Mutations in a nanobody modelled against a 2Fe-2S ferredoxin-type protein

The nanobody covered a mixed surface on its target, a 2Fe-2S ferredoxin-type domain-containing protein from Protostomia. Strands bearing a tryptophan and several basic side chains lay beside a helical arginine and tyrosine, with charged residues around the edge. Nothing was measured: all structures were modelled, and every effect on binding came from calculation.

Target sequence: MERVVHTMPQDPKSEDEVVWITYVLRDGTKKKIRGKVGDNVMYLAHRYDIELEGACEASLACSTCHVYVDDAFANKLDEPKEEEEDMLDQAPALRPNSRLGCQIILRKDLDGMTVTLPQMTRNFYVDGHKPQPH

Starting nanobody: EVKLVESGGGLVQPGGSLRLSCAASGSNANSFQAGWYRQTPGKQRDLVADIIDTGKAFYGDSVKGRFTISRDNTKNTVYLQMNSLKPEDTAVYYCYGVGGDLNQYWGQGTQVTVSS

The two are predicted to dock like this:
Amino acid sequence: MERVVHTMPQDPKSEDEVVWITYVLRDGTKKKIRGKVGDNVMYLAHRYDIELEGACEASLACSTCHVYVDDAFANKLDEPKEEEEDMLDQAPALRPNSRLGCQIILRKDLDGMTVTLPQMTRNFYVDGHKPQPH
Amino acid sequence: EVKLVESGGGLVQPGGSLRLSCAASGSNANSFQAGWYRQTPGKQRDLVADIIDTGKAFYGDSVKGRFTISRDNTKNTVYLQMNSLKPEDTAVYYCYGVGGDLNQYWGQGTQVTVSS
């Protein structure tokens, strides 16, 4: 199965590239941060020391970057590919607005989006499956 | 409600230094993320520097190595140390912050002019 390799987040160069996103953490804390068009939601969280997991490094071999996307923005996202849907099926507490954060790429029309970290995650490895750095 | 007040702007010669301050007051004055933008007439605001509550800092490419952002959380104040100033750094500098209520707050700006 193909893994999507994403560009690591970089600082926006001007206000017209800025996309604000809010992460709701497991304890209910909300952290609103400045992202950029083209940023991957999982790696942006890592850049700003937000505790969103990503055990398989965006390889679609785990569901630890699972987030809930607020309803106002969920229908703006591209439909998840079959590989993402298959991996989401492994996630605990799945909801209709569930996505893998590593598959959400910020666009200007997503400015103001909120994603919520689930209360629990599981790092399922199928027997013999090893998510390895590339 | 959060109120941001910038200070420290002024006129300086090329190669000089200035230190800007941005003091936040009011309820919810603590912020996860705060920083500085600058704007010249007729242009969009440019990101200058950004800092999160842990002290991790981020910089626009044109100021890396010359500017340093820092914060004092006990005073709810963010600082921008500007060294090796160039004429192209001339702008109105605005601080911003995200309050505990998740609203974005902006100061009214302080003029920095770098000229002989």

Residues were numbered sequentially along each chain, without an antibody numbering scheme. All mutations were in the binder. Each variant was made from and compared with the best design so far, called the parent sequence.

Trial 1. The mutations p.Thr54Arg and p.Lys56Ile both fell in CDR2. Thr54 had only grazed target Asp49, while Lys56 had formed a salt bridge with that aspartate and a hydrogen bond to the backbone of target Arg47. The variant came out far behind in the prediction. It had no reliable pose, so new contacts could not be assigned. Isoleucine cannot make lysine's polar bonds, which may have mattered, but the two effects were not separable.

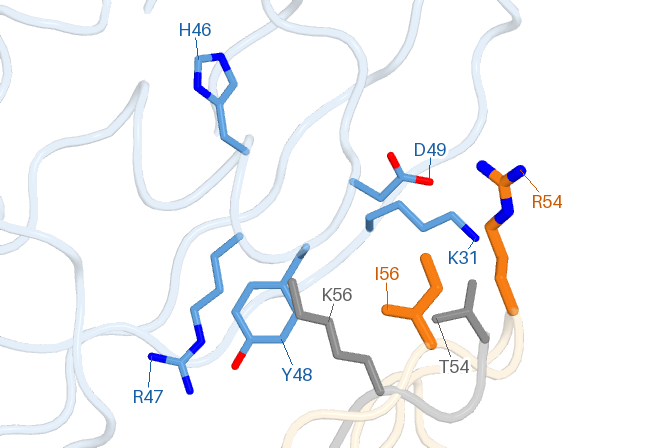
Close-up of p.Lys56Ile and p.Thr54Arg near target Arg47, Tyr48 and Asp49, with old side chains in gray, new ones in orange and target residues in blue. Here and below, any dashes link polar atoms that lie close in one sampled model; only those that persist from model to model count as bonds in the text.

Trial 2. The starting design next received p.Gln33Arg in CDR1 and p.Asp53Gly in CDR2. Gln33 had hydrogen-bonded to the backbone of target Arg34, and Asp53 had made marginal contact with target Lys31. The calculation strongly disfavored the pair and did not settle on a binding geometry. Adding a positive charge and removing a negative one may both have been ill suited to this basic strand.

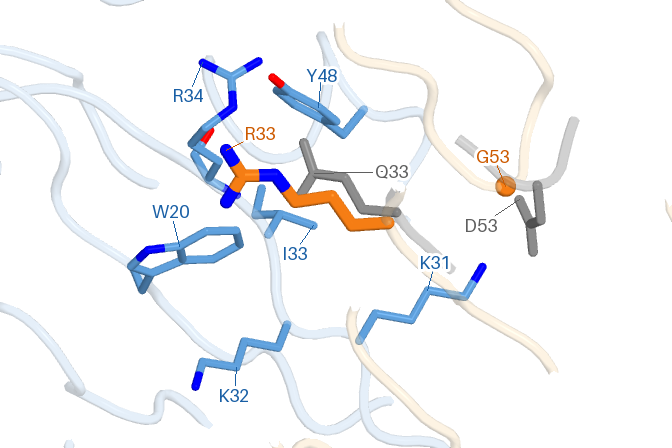
Close-up of p.Gln33Arg and p.Asp53Gly, laid onto the parent's pose, near target Lys31, Lys32 and Arg34.

Trial 3. Here p.Gln33Val replaced the same backbone-bonding glutamine, and p.Phe58Glu replaced a CDR2 ring that had rested against target Arg47 and Tyr48. This variant fell behind in the prediction. Its placement was uncertain, although the loss of aromatic packing or of the hydrogen bond could have contributed.

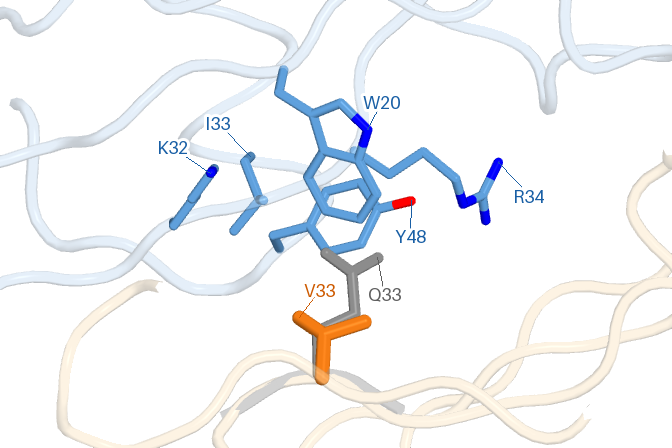
Close-up of p.Gln33Val, laid onto the parent's pose, near target Trp20, Ile33 and Arg34.

Trial 4. Two aromatic residues were exchanged through p.Phe32Ile and p.Tyr96Ile. In CDR1, Phe32 had lain against target Lys31, Ile33 and Tyr48; in CDR3, Tyr96 had hydrogen-bonded to target Arg34. The combination was disfavored by the calculation, and no dependable pose emerged. Isoleucine offers neither a flat ring nor a hydroxyl, so either site might have suffered.

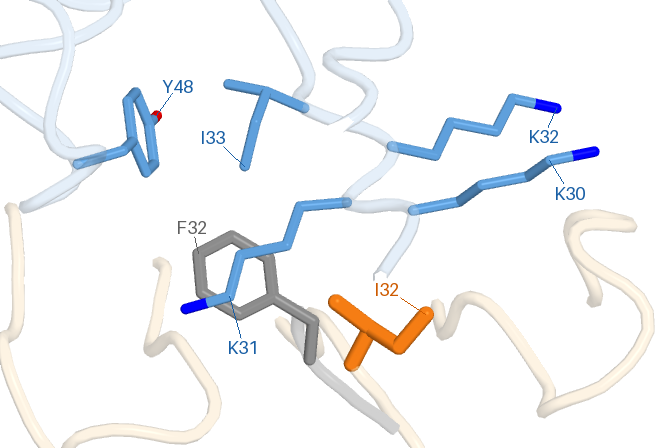
Close-up of p.Phe32Ile near target Lys31, Ile33 and Tyr48.

Trial 5. The mutations p.Ile52Leu and p.Leu102Ile swapped isomeric side chains. Ile52 in CDR2 had contacted target Tyr48. Leu102 in CDR3 had lain along target Lys30 and Lys32, with a backbone hydrogen bond to the latter. The prediction put the variant behind the parent sequence, again without a trustworthy pose. Since hydrophobicity hardly changed, branching may have mattered at one or both sites.

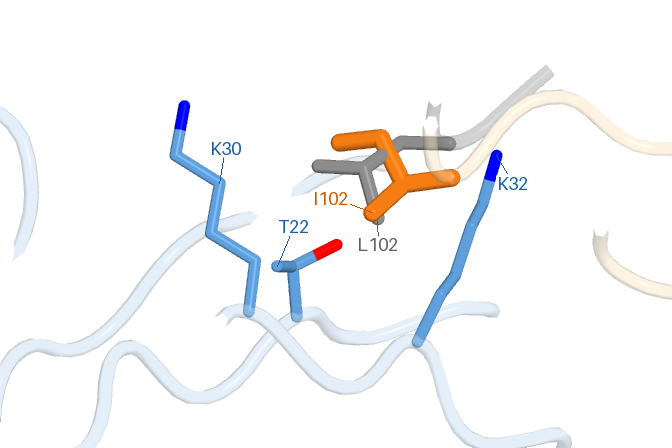
Close-up of p.Leu102Ile near target Thr22, Lys30 and Lys32.

Trial 6. This trial combined p.Asp50His in CDR2 with p.Gln104Met in CDR3. Asp50 had formed a salt bridge with target Arg34, and Gln104 had both packed against and hydrogen-bonded to target Trp20. The variant came out ahead in the prediction and became the parent sequence. His50 hydrogen-bonded to target Asp11 and Tyr48 and packed against the tyrosine, while Met104 stayed on Trp20. Binder Thr54 gained a hydrogen bond to target Asp49, and binder Gln33 lost its backbone bond. Closer packing on the target's aromatic rings may have outweighed the lost polar bonds, though neither mutation could be credited alone.

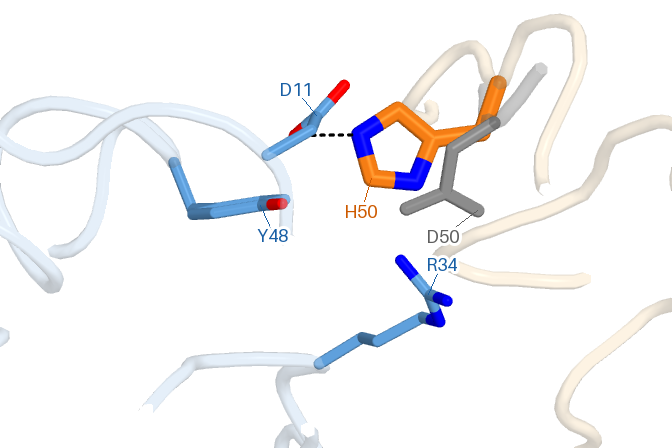
Close-up of p.Asp50His near target Asp11, Arg34 and Tyr48.

Trial 7. Adjacent CDR1 residues were altered by p.Phe32Tyr and p.Gln33Leu. Phe32 had still contacted target Lys31, Ile33 and Tyr48, whereas Gln33 now only brushed Trp20 and nearby target residues. The calculation favored the pair, and both were carried forward. Tyr32 packed against Lys31, and Leu33 against Trp20. Replacing an underused polar group with a nonpolar contact was one plausible reason, but the tyrosine could also have contributed.

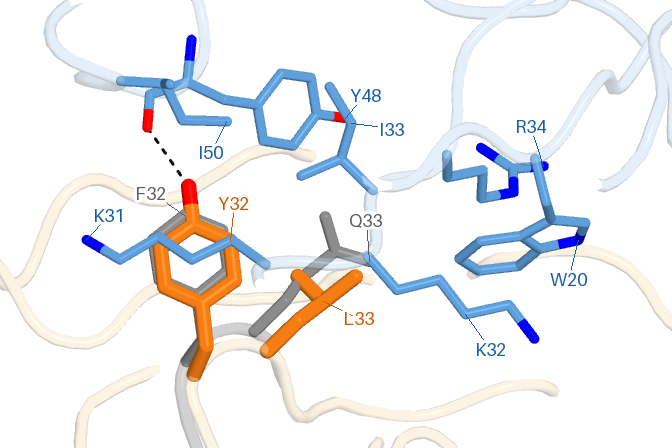
Close-up of p.Phe32Tyr and p.Gln33Leu near target Trp20, Lys31, Ile33 and Tyr48.

Trial 8. The single mutation p.Met104Arg replaced the methionine lying on target Trp20. It came out behind in the prediction. Arg104 still contacted the ring, and binder Leu102 regained its packing and backbone bond with target Lys32. However, the arginine's positive charge lay close to that lysine, and repulsion probably outweighed those gains.

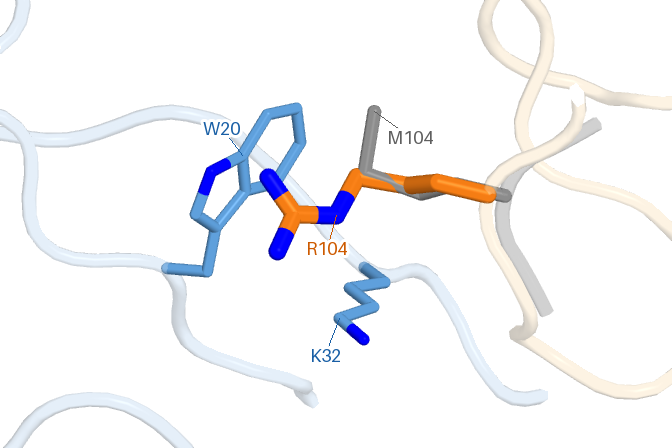
Close-up of p.Met104Arg near target Trp20 and Lys32.

Trial 9. With p.Phe58Ser, a small polar residue replaced the ring covering target Arg47 and Tyr48. The calculation disfavored it by a wide margin. Ser58 hydrogen-bonded to target Asp11 and binder Lys56 regained its salt bridge to target Asp49, while binder Gln44 lost a hydrogen bond to target Asp16. The new polar contacts apparently could not substitute for the ring's broad packing.

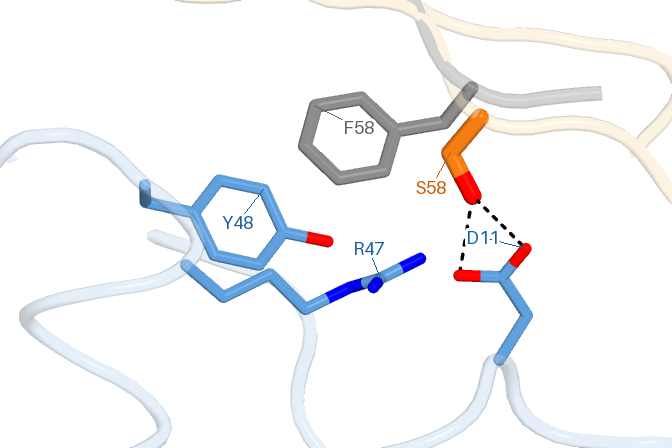
Close-up of p.Phe58Ser near target Asp11, Arg47 and Tyr48.

Trial 10. The reversion p.Tyr32Phe accompanied p.Met104Glu. Tyr32 had contacted target Lys31, and Met104 target Trp20. Together they were disfavored by the calculation. Phe32 spread across target Lys31, Ile33, Tyr48 and Ile50, and Glu104 remained against Trp20. Binder Leu33 shifted from Trp20 to target Ile33, binder Leu47 and His50 gained contacts with target Asp11, and framework Tyr37 lost its hold on target Glu15. A charge beside the tryptophan may have been costly, but these mixed changes gave no clear explanation.

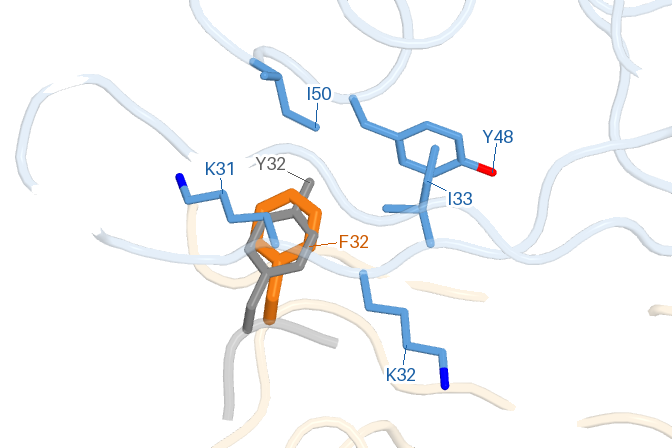
Close-up of p.Tyr32Phe near target Lys31, Ile33, Tyr48 and Ile50.

Trial 11. The mutation p.Tyr59Asn in CDR2 was paired with p.Val98Met in CDR3. Tyr59 had scarcely reached target Asp11, and Val98 had packed against target Lys32. The prediction placed this variant behind. Asn59 remained peripheral, Met98 contacted target Trp20 as well as Lys32, and binder Asp53 lost a salt bridge to target Lys31. The contacts did not clearly account for the decline.

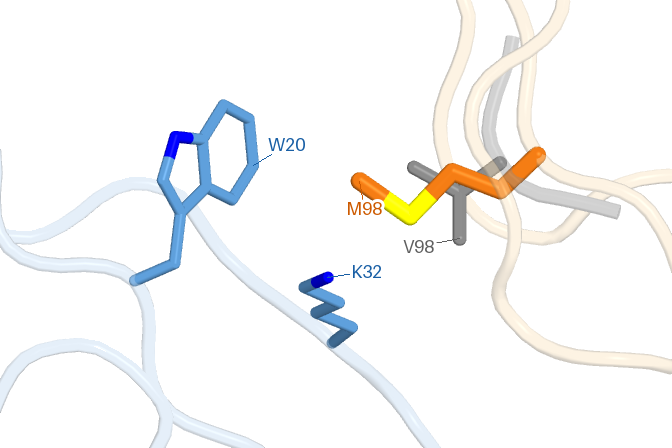
Close-up of p.Val98Met near target Trp20 and Lys32.

Trial 12. Alone, p.Ile52Ser shortened a side chain that had nestled against target Tyr48 and Asp49. The variant came out far behind in the prediction and could not be placed reliably. Serine probably left the tyrosine poorly covered. Together with the leucine variant of trial 5, this suggested a need for nonpolar bulk and possibly for isoleucine's particular shape.

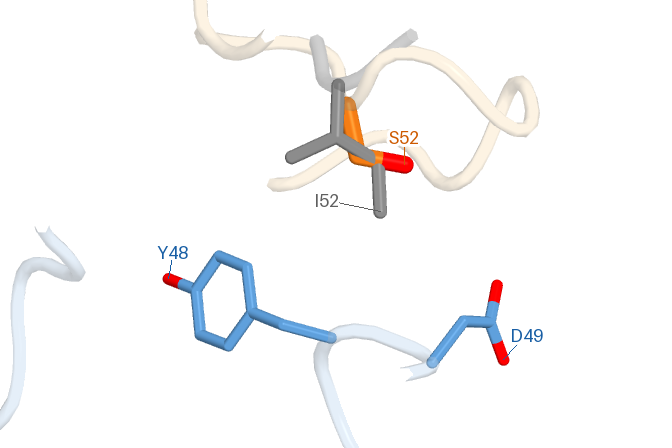
Close-up of p.Ile52Ser near target Tyr48 and Asp49.

Trial 13. This variant carried p.Tyr32Ile and p.Tyr96Trp. Tyr32 had rested on target Lys31, while Tyr96 had been only lightly in contact with target Trp20. The calculation heavily disfavored the pair. Ile32 kept the lysine contact and Trp96 packed against Trp20, so the contacts did not explain the loss. As in trial 4, isoleucine at position 32 was confounded with a change at position 96.

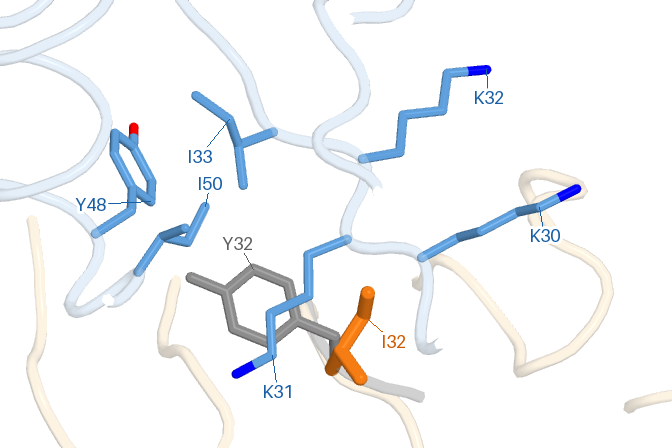
Close-up of p.Tyr32Ile near target Lys31, Ile33 and Tyr48.

Trial 14. The single mutation p.Val98Phe enlarged the CDR3 residue lying against target Lys32. It was favored by the calculation and entered the parent sequence. Phe98 contacted both Lys32 and target Trp20. Binder Tyr96 also settled onto Trp20, and binder Leu102 regained its packing and backbone bond with Lys32. Binder Leu33 lost its Trp20 packing and Asp53 its salt bridge to target Lys31. Methionine had reached the same two residues in trial 11, with a second mutation and no net gain, so the benefit may have depended on a rigid aromatic ring.

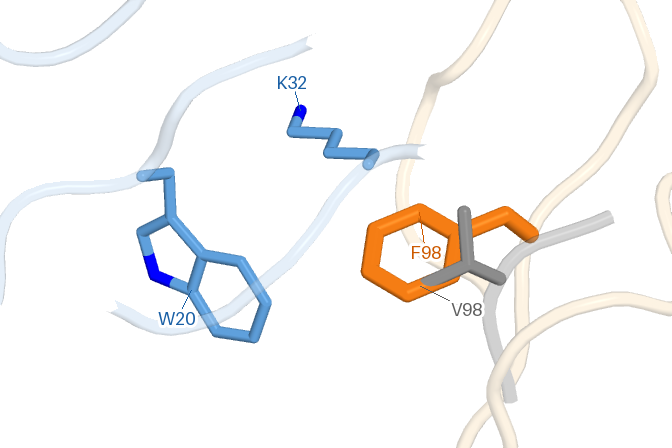
Close-up of p.Val98Phe near target Trp20 and Lys32.

Trial 15. The mutations p.Leu33Ile and p.Thr54Gly were introduced together. Leu33 had by now only skimmed target Trp20 and Lys32 through Arg34, while Thr54 had hydrogen-bonded to target Asp49. The result was far behind in the prediction. Neither new residue kept a stable target contact. Binder Tyr32 exchanged its contacts with target Lys31, Ile33 and Tyr48 for a backbone bond to Lys32, and binder Asp53 and Lys56 formed salt bridges to target Lys31 and Asp49, respectively. The loops appeared to have shifted, gaining charge pairs that did not repay the lost packing and hydrogen bonds.

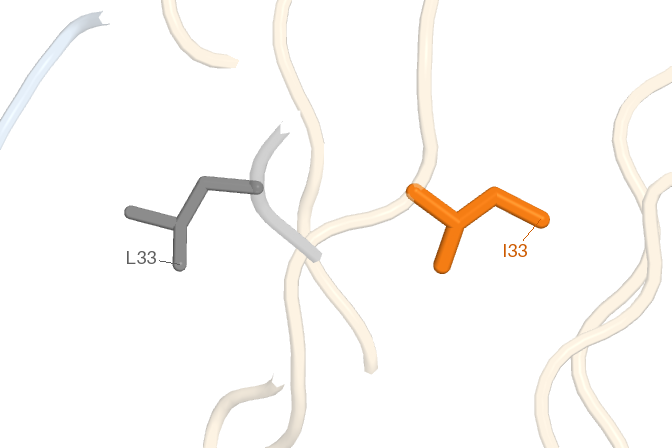
Close-up of p.Leu33Ile, with the parent binder laid onto the variant's pose and no target residues drawn.

Trial 16. The reversion p.Phe98Val was combined with p.Met104Glu. Both old residues had packed against target Trp20, and Phe98 also against target Lys32. The calculation strongly disfavored this variant. Val98 retained only Lys32, while Glu104 touched Trp20 and formed a salt bridge with the lysine. Binder Asp53 regained its bridge to target Lys31, but binder Tyr37 lost its hydrogen bond to target Glu15, and Leu102 its packing on target Thr22. Trial 14 suggested that removing the ring explained part of the loss, which the new salt bridges did not offset.

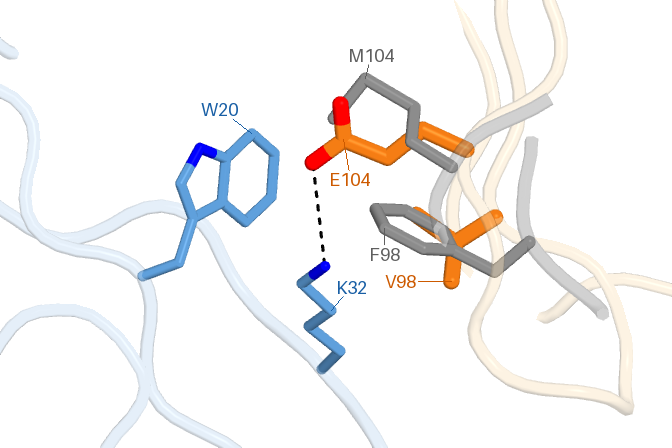
Close-up of p.Phe98Val and p.Met104Glu near target Trp20 and Lys32.

The best design was that of trial 14, carrying p.Phe32Tyr, p.Gln33Leu, p.Asp50His, p.Val98Phe and p.Gln104Met. It came out far ahead of the starting design in the prediction, with a confidently modelled interface.

Final nanobody: EVKLVESGGGLVQPGGSLRLSCAASGSNANSYLAGWYRQTPGKQRDLVAHIIDTGKAFYGDSVKGRFTISRDNTKNTVYLQMNSLKPEDTAVYYCYGFGGDLNMYWGQGTQVTVSS

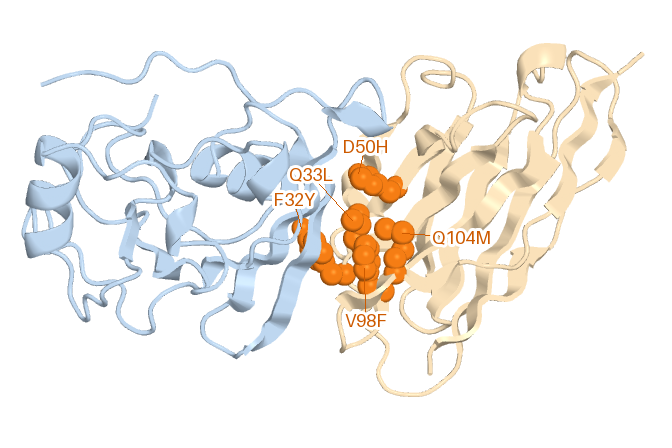
The whole final complex, with the target in pale blue, the binder in pale orange and side chains that differ from the start as orange spheres.

Overall, the predictions favored close packing around two aromatic residues of the target. At Trp20 and neighboring Lys32, they favored an aromatic binder residue at position 98 and an uncharged methionine at 104, alongside Tyr96 and Leu102. Around target Tyr48, they favored nonpolar bulk at binder position 52 and a ring at 58, the best supported requirements there. His50, Tyr32 and Leu33 also belonged to the favored design, but had been introduced only in paired mutations. Polar contacts completed the modelled interface: binder Thr54 with target Asp49, Lys56 with the backbone of target Arg47, and framework Tyr37, Gln44 and Asp61 with target Glu15, Asp16 and Lys13, respectively. The predictions argued against serine at positions 52 and 58, positive charge at 104 beside target Lys32, and giving up packing in exchange for salt bridges.